Designing a nanobody against FlhC

The target is the flagellar transcriptional regulator FlhC from Alcaligenaceae: MTEVLVAAGMHTQRPEPRRPRSVAQEGHEIATASKMIELGARLQVVESETRLSHDRLSRLYREILGASAPKGMLPFSVDWYLPWRQNIHATTFVGLFRFFQEEAGCSGPGALIRAYEIYRSNREVRAEPEPVLSFTRAWMLMKFFKSAQLVLAPCVQCPLRFLRHSEDLKVGYVCPLCKPPARSLGVMAKRFRTNNGD

The starting nanobody, numbered sequentially along its chain, is: QVQLVESGGGLVQAGGSLRLSCAASGFTYSLYIMHWYRQAPGKEREWVAAIFGGFSGTHYADSVKGRFTISRDNAKNTVYLQMNSLKPEDTAVYYCNVNPLGSYGKEPRYWGQGTQVTVSA

A model of the two together, with the target as the first chain:
């Protein structure tokens, strides 16, 4: 089938649940929030993905990390995902997230968590002091993808598709792995080309 | 050209084991997901297991967790599905499939012809 059209507003009409009726449900929410915090999520991300109050999340954040949650605006730029290195990482993450959501049947926060865990397990990502794609940037990436501000465009030289700005689609696109920047020639080919028996 | 060749199917009694193989060739990238699917007669094709290329990760459908193990032999570029404690409801044609990351949902998904697994009571 062609491109999946993701409807905005994935949460339907409100359920009744400002006052959770179930200790088990609240425990599940706390576990989900805790996992996101451990993966480095900004507080705003956790607030968006759980039904826990700001005050409870702030306390949980402090309990888990031993420090107050960072303040400030989330990064809000589609263009951040377009440079060569960021684009490869972002495209990789979109693929992982879609697998967990579409094939493995994971819910929104569950799919995000599982995809990010796999992304972080990559040897090249683990070798860096900080991952190119933080948890918060992975979350924001999926917002841009669901809103179709970023779309997957096919490479004319290989079967891969890479993220492009939806307003900048040109015929004859060649992806970053097939035509890397000159200064990175060879490095990227070793990391992301064939799996040749490592 | 991506090519996938499944093998290892057969007839086995309940409680027995089989190992399926999927030999893969023709792709030049390390970013992919390899899957096993199965289709029983009169039913929809269902996902069974996945292994991620270039990452440490496997994932299983609930119906097979603890009984099936997906693995990879990098030297042979082959993915395996070890099926233990087989039940009659595992009877199906088993397919392997590769999906390059970034092309999921909009691109050719390569399928083999499948290998029949029959589990007798």
């Amino acid at each position: 089938m062609t491109e999946v059209l993701v409807a905005a507003g994935m949460h339907t009409q409100r359920p009744e649940p400002r006052r959770p009726r179930s200790v088990a449900q609240e425990g599940h929410e706390i576990a989900t929030a805790s996992k996101m915090i451990e993966l480095g999520a900004r507080l705003q991300v956790v607030e968006s993905e759980t039904r826990l109050s700001h005050d409870r999340l702030s306390r949980l954040y402090r309990e888990i990390l031993g420090a107050s949650a960072p303040k400030g605006m989330l990064p809000f730029s589609v263009d951040w995902y377009l440079p060569w290195r960021q684009n490869i990482h972002a495209t990789t993450f979109v693929g992982l997230f879609r697998f967990f959501q579409e094939e493995a049947g994971c819910s929104g926060p569950g799919a995000l968590i599982r995809a990010y865990e796999i992304y972080r397990s990559n040897r090249e990502v683990r070798a860096e002091p900080e991952p190119v794609l933080s948890f918060t940037r992975a979350w924001m990436l999926m917002k841009f993808f669901k809103s179709a501000q970023l779309v997957l465009a096919p490479c004319v030289q290989c079967p891969l598709r890479f993220l492009r700005h939806s307003e900048d689609l040109k015929v004859g696109y060649v992806c970053p792995l097939c035509k890397p920047p000159a200064r990175s020639l060879g490095v990227m080919a070793k990391r992301f080309r064939t799996n040749n028996g490592d | 050209q991506v090519q996938l060749v499944e093998s290892g199917g057969g007839l086995v009694q309940a409680g027995g084991s089989l190992r399926l193989s999927c030999a893969a060739s023709g792709f030049t990238y390390s970013l992919y997901i390899m899957h096993w699917y199965r289709q029983a007669p009169g039913k929809e094709r269902e996902w069974v297991a996945a292994i991620f290329g270039g990452f440490s990760g496997t994932h299983y459908a609930d119906s097979v967790k603890g009984r099936f193990t997906i693995s990879r032999d990098n030297a042979k570029n082959t993915v395996y599905l070890q099926m233990n404690s087989l039940k009659p409801e595992d009877t199906a044609v088993y397919y392997c499939n590769v999906n390059p990351l970034g092309s999921y949902g909009k691109e050719p998904r390569y399928w083999g012809q499948g290998t029949q697994v029959t589990v007798s009571a």

All structures and effects on binding here are computed estimates, and none has been tested by experiment.

1. The binder's F52, in CDR2, packs against target L96, F99, F100 and I118. What does F52A do to the starting design?

Prediction: The mutant is expected to be a much weaker binder, and it has no reliable pose. Alanine probably leaves this hydrophobic patch unfilled. The starting design remains the template, meaning the best design so far.

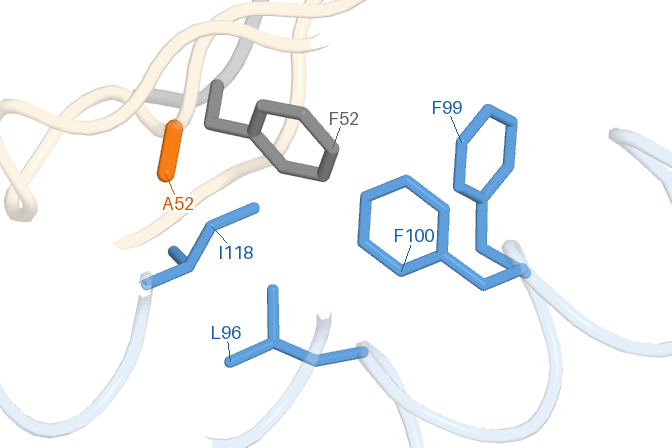
F52A with target L96, F99, F100 and I118, showing the old side chain in gray, the new one in orange and target residues in blue. Throughout, dashed lines are the polar contacts of just the one model drawn; the description keeps to bonds found in a majority of the models.

2. Near F52, the backbone of binder G54 hydrogen-bonds to target N122. How does F52Y+G54N fare?

Prediction: It ranks worse and cannot be placed with confidence. Tyrosine's hydroxyl may suit the nonpolar patch poorly, though asparagine could share the blame.

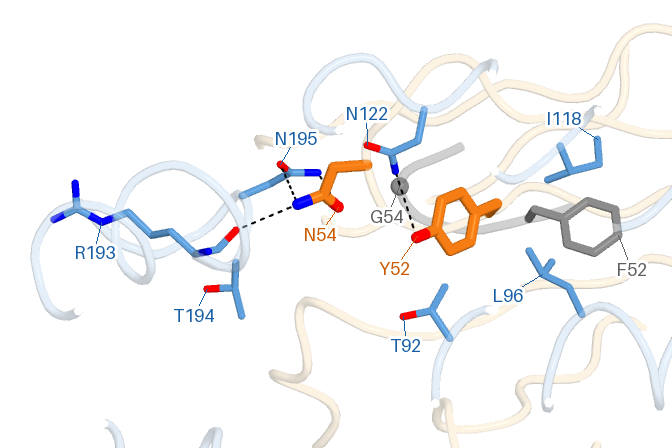
F52Y+G54N with target L96, I118 and N122.

3. What if G54T alone puts a side chain on that hydrogen-bonding glycine?

Prediction: The mutant ranks about the same, so the template stands. T54 keeps the bond to target N122 and picks up F192, while binder S30 loses its packing there. The changes may cancel.

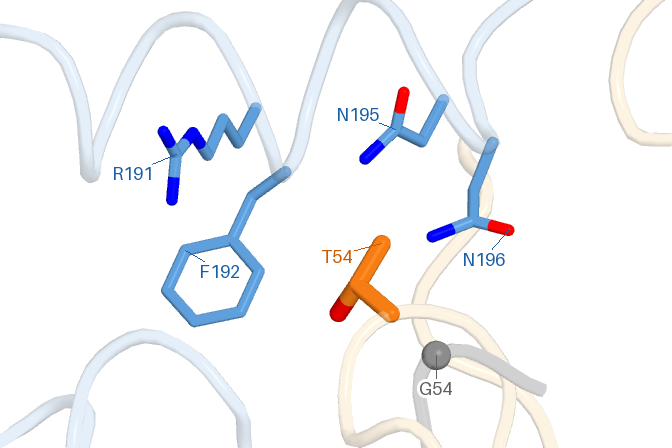
G54T with target R191 and F192.

4. Binder S56, also in CDR2, only grazes target I118 and S121. What happens with G54P+S56Y?

Prediction: The pair is predicted to bind worse. Y56 lies against target T92 and N122, but P54 loses the backbone bond, and binder I33 leaves target F99. Proline's rigidity and missing amide hydrogen are plausible causes, though neither swap is isolated.

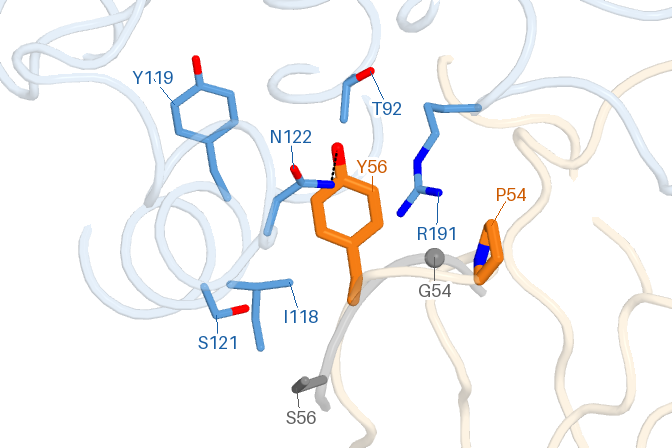
G54P+S56Y with target T92, N122 and R191.

5. In CDR1, binder Y29 rests on target P159 and L160. What comes of Y29W+S56M?

Prediction: This mutant comes out ahead and becomes the template. W29 keeps P159, and M56 merely brushes target S121 and R126. Elsewhere, binder F55 gains target L96, and binder S103 hydrogen-bonds to the P159 backbone. The benefit may therefore be indirect, and it cannot be assigned to either swap.

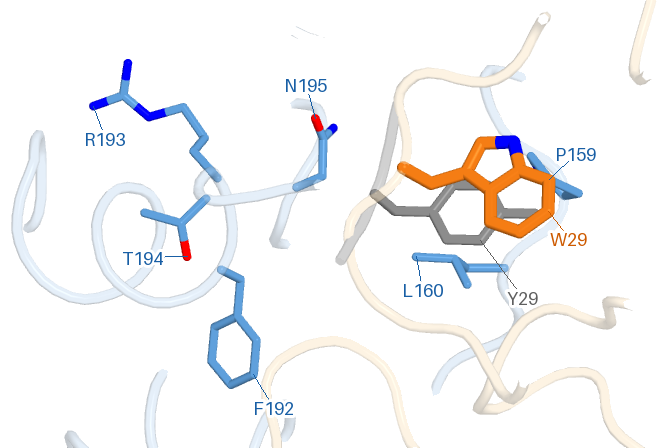
Y29W with target P159, L160 and F192.

6. Binder S30, in CDR1, bonds to the backbone of target F192 and touches R193. Y104, in CDR3, packs against target R98, F99 and E103, hydrogen-bonding to R98 and E103. What about S30Q+Y104D?

Prediction: It ranks far worse, and the pose shifts. Q30 hardly reaches target L177, while D104 retains only its backbone bond to R98. Replacing a broad ring with a negative charge near E103 could be costly, as could losing the serine's contacts.

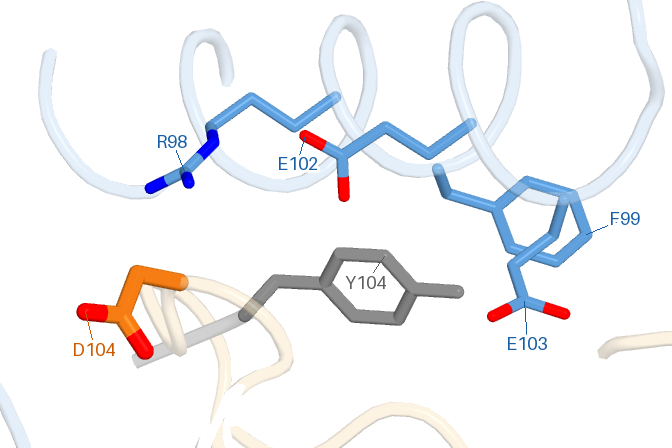
Y104D with target R98, F99 and E103.

7. Binder M56 skims target S121 and R126, and K106, in CDR3, skims target R161. How does M56D+K106E compare?

Prediction: The swaps are predicted to stabilize the complex, and both enter the template. D56 forms a salt bridge with R126 and a backbone hydrogen bond to S121. E106 pairs with target R98 and packs against L152 and R161. Acidic side chains likely suit these arginine-bearing edges, although their separate contributions are unknown.

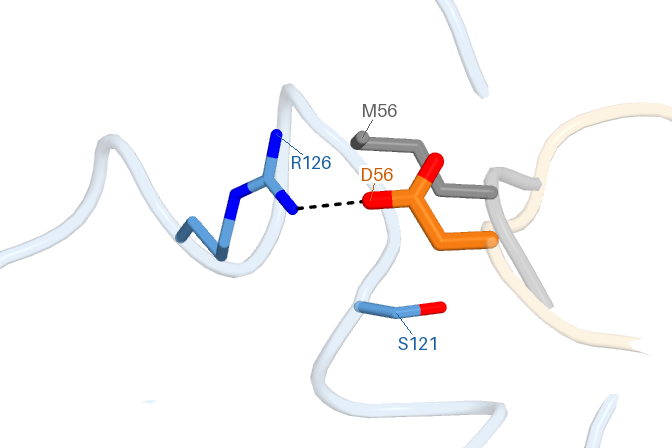
M56D with target S121 and R126.

8. Binder G102, in CDR3, makes a backbone-to-backbone hydrogen bond with target R161. What is the effect of G102A?

Prediction: The mutant is expected to be a stronger binder and takes over as the template. A102 trades that bond for packing against target L160 and F162, and neighboring binder L101 gains target T92. The methyl group probably fills a small hydrophobic space, and it may also steady the loop.

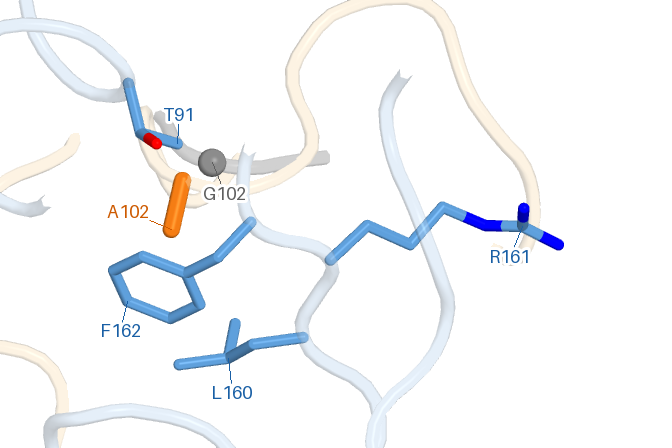
G102A with target L160, R161 and F162.

9. Binder D56 engages target S121 and R126, while G105, in CDR3, lightly touches target R98. Where does D56H+G105A land?

Prediction: It comes out far behind, with a shifted pose. H56 loses both the salt bridge and the backbone bond, and A105 makes only glancing contacts. The lost charge pairing is a likely factor, but alanine might also distort CDR3.

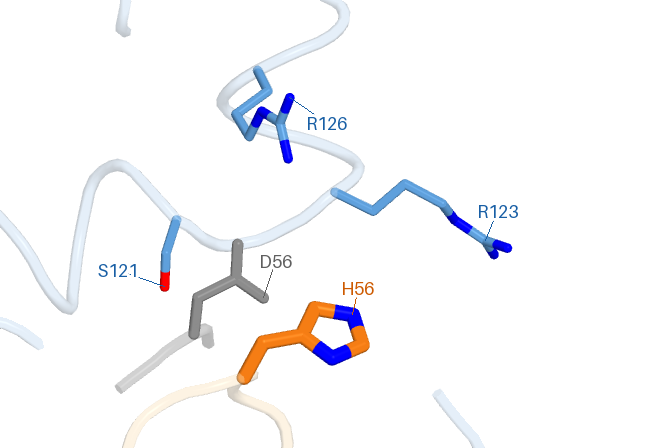
D56H with target S121, R123 and R126.

10. Binder S30 now just grazes target K190, and A50, in CDR2, sits against target F99. What does S30V+A50M do?

Prediction: It is predicted to destabilize the complex substantially. V30 reaches target F192 and M50 still touches F99, but binder H35 loses F99 and framework Y37 loses target E103. Methionine may be too bulky here and push its neighbors away, though valine's role is unresolved.

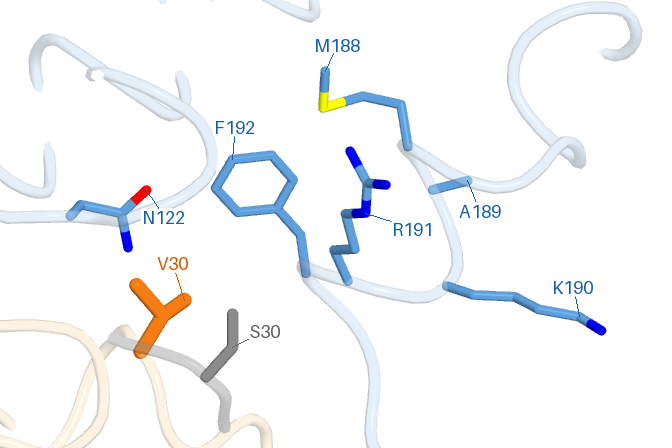
S30V with target K190, R191 and F192.

11. Binder I33, in CDR1, shares target F99 with F52. How does I33L+F52N rank?

Prediction: It ranks far worse, and no dependable pose emerges. As with alanine at 52, removing the ring from the hydrophobic patch could be enough, so little can be said about leucine at 33.

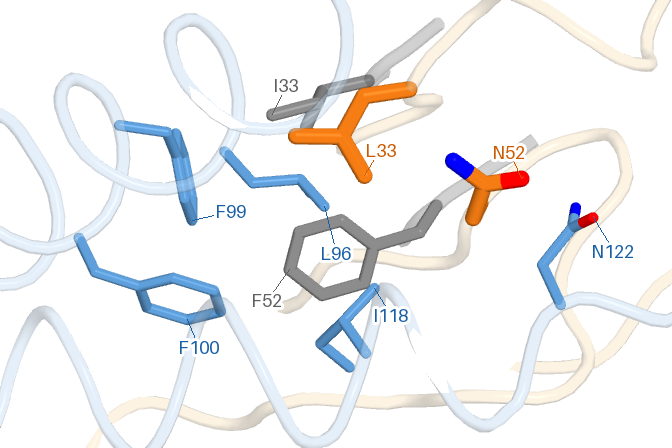
I33L+F52N with target L96, F99, F100 and I118.

12. Binder S103, in CDR3, lies against target L160 and R161. What follows from S103Y?

Prediction: The mutant is predicted to bind much worse. Y103 finds no lasting contact, and binder W29, Y104 and E106 lose target L160, G95 and L152, respectively. The ring seems too large for the serine's place, unsettling the surrounding loops.

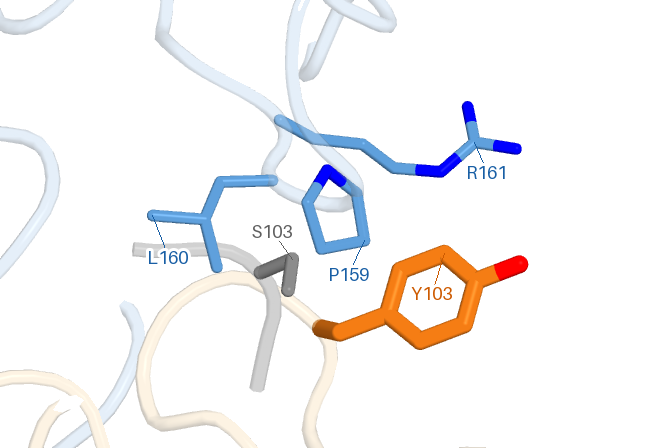
S103Y with target P159, L160 and R161.

13. Binder W29 now rests on target L160, while E106 pairs with target R98 and touches L152 and R161. What about W29E+E106Y?

Prediction: It comes out about level, and the template is unchanged. E29 keeps L160 and forms a salt bridge with target R191. Y106 keeps its packing but gives up the bridge to R98. One charge pair may offset the other, or neither may matter much.

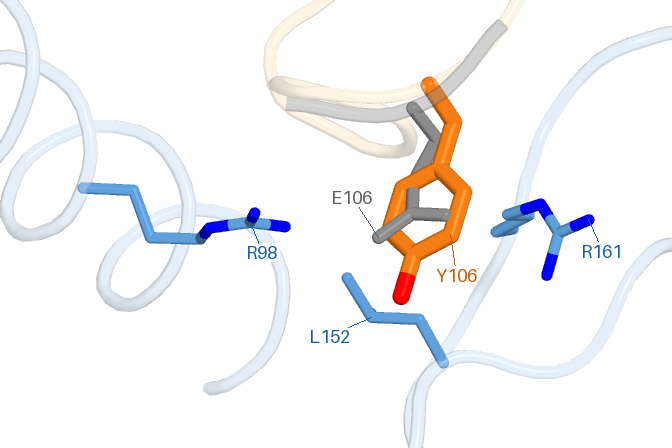
E106Y with target R98, L152 and R161.

14. Binder G54 still hydrogen-bonds to target N122 through its backbone. How does G54S fare?

Prediction: This mutant is expected to be a weaker binder. S54 preserves the bond, and binder P108 gains target P159, so the contacts do not explain the decline. Threonine was tolerated in the starting design, which argues against a strict need for glycine.

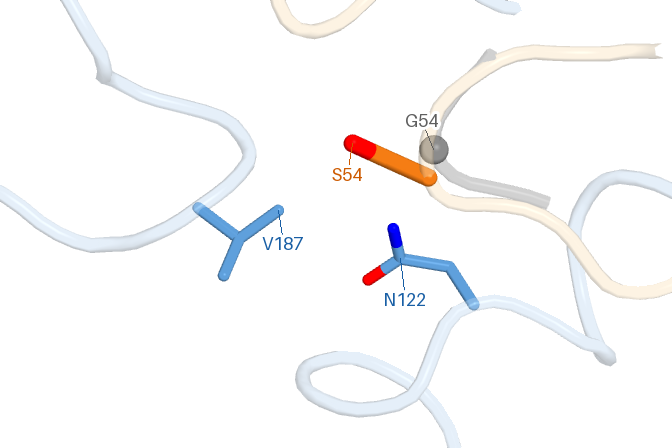
G54S with target N122 and V187.

15. Binder S30 is at the fringe of target K190, and F52 covers target L96, F99, F100 and I118. What happens with S30E+F52Y?

Prediction: The pair falls far behind the template. E30 meets target R191 and F192, but Y52 loses F99 and F100, and binder H59 also leaves F99. A hydroxyl that disturbs the patch would fit both tyrosine mutants, though each carries a second swap.

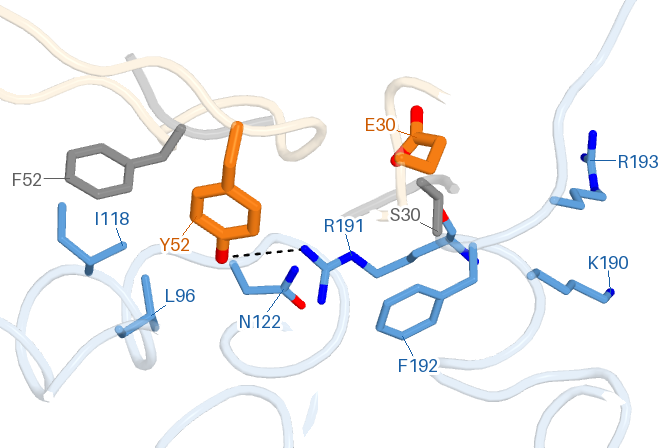
S30E+F52Y with target L96, I118, R191 and F192.

16. Binder L31, in CDR1, touches target M188, and L101, in CDR3, packs along target T92, G95 and L96. What does L31M+L101R do?

Prediction: It is predicted to bind far worse. M31 moves to T92, R101 turns toward target L160 and L177, and binder A102 loses L160 and F162. Arginine's charge probably suits the leucine's largely nonpolar site poorly, but methionine may contribute too.

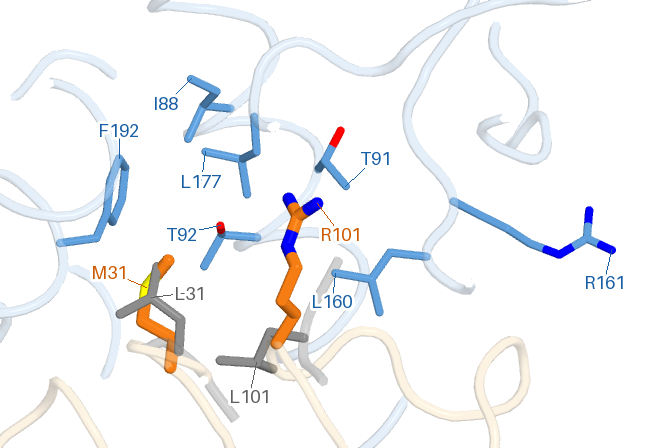
L31M+L101R with target T92, L160 and L177.

The best design overall is mutant 8, which carries Y29W+S56D+G102A+K106E. It ranks far better than the start and has a confidently predicted interface.

Its sequence is: QVQLVESGGGLVQAGGSLRLSCAASGFTWSLYIMHWYRQAPGKEREWVAAIFGGFDGTHYADSVKGRFTISRDNAKNTVYLQMNSLKPEDTAVYYCNVNPLASYGEEPRYWGQGTQVTVSA

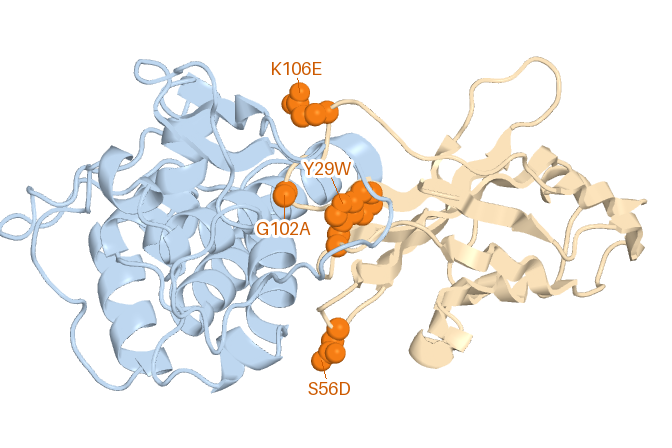
The final complex, with the target in pale blue, the binder in pale orange and side chains that differ from the start as orange spheres.

What does FlhC want from a binder? The predictions favor hydrophobic cover for its helical patch of L96, F99, F100 and I118. Phenylalanine at binder position 52 is central, and every mutant that replaces it ranks worse. Binder I33, H35, W47, A50 and H59 gather around target F99, F55 extends the cover, and Y37 hydrogen-bonds to target E103.

In CDR3, the predictions favor leucine at 101 and an aromatic ring at 104 against the helix, with small residues at 102 and 103 beside target L160. Alanine at 102 is the one gain traced to a single swap. At the edges, they favor aspartate at binder 56 facing target R126 and glutamate at 106 facing R98, although the latter appears replaceable when position 29 becomes acidic.

The predictions argue against shrinking F52, putting tyrosine at 103 or putting serine at 54. Less certainly, because the swaps come in pairs, they also disfavor polar groups at 52, bulk at 50, charge at 101 or 104, and replacing S30.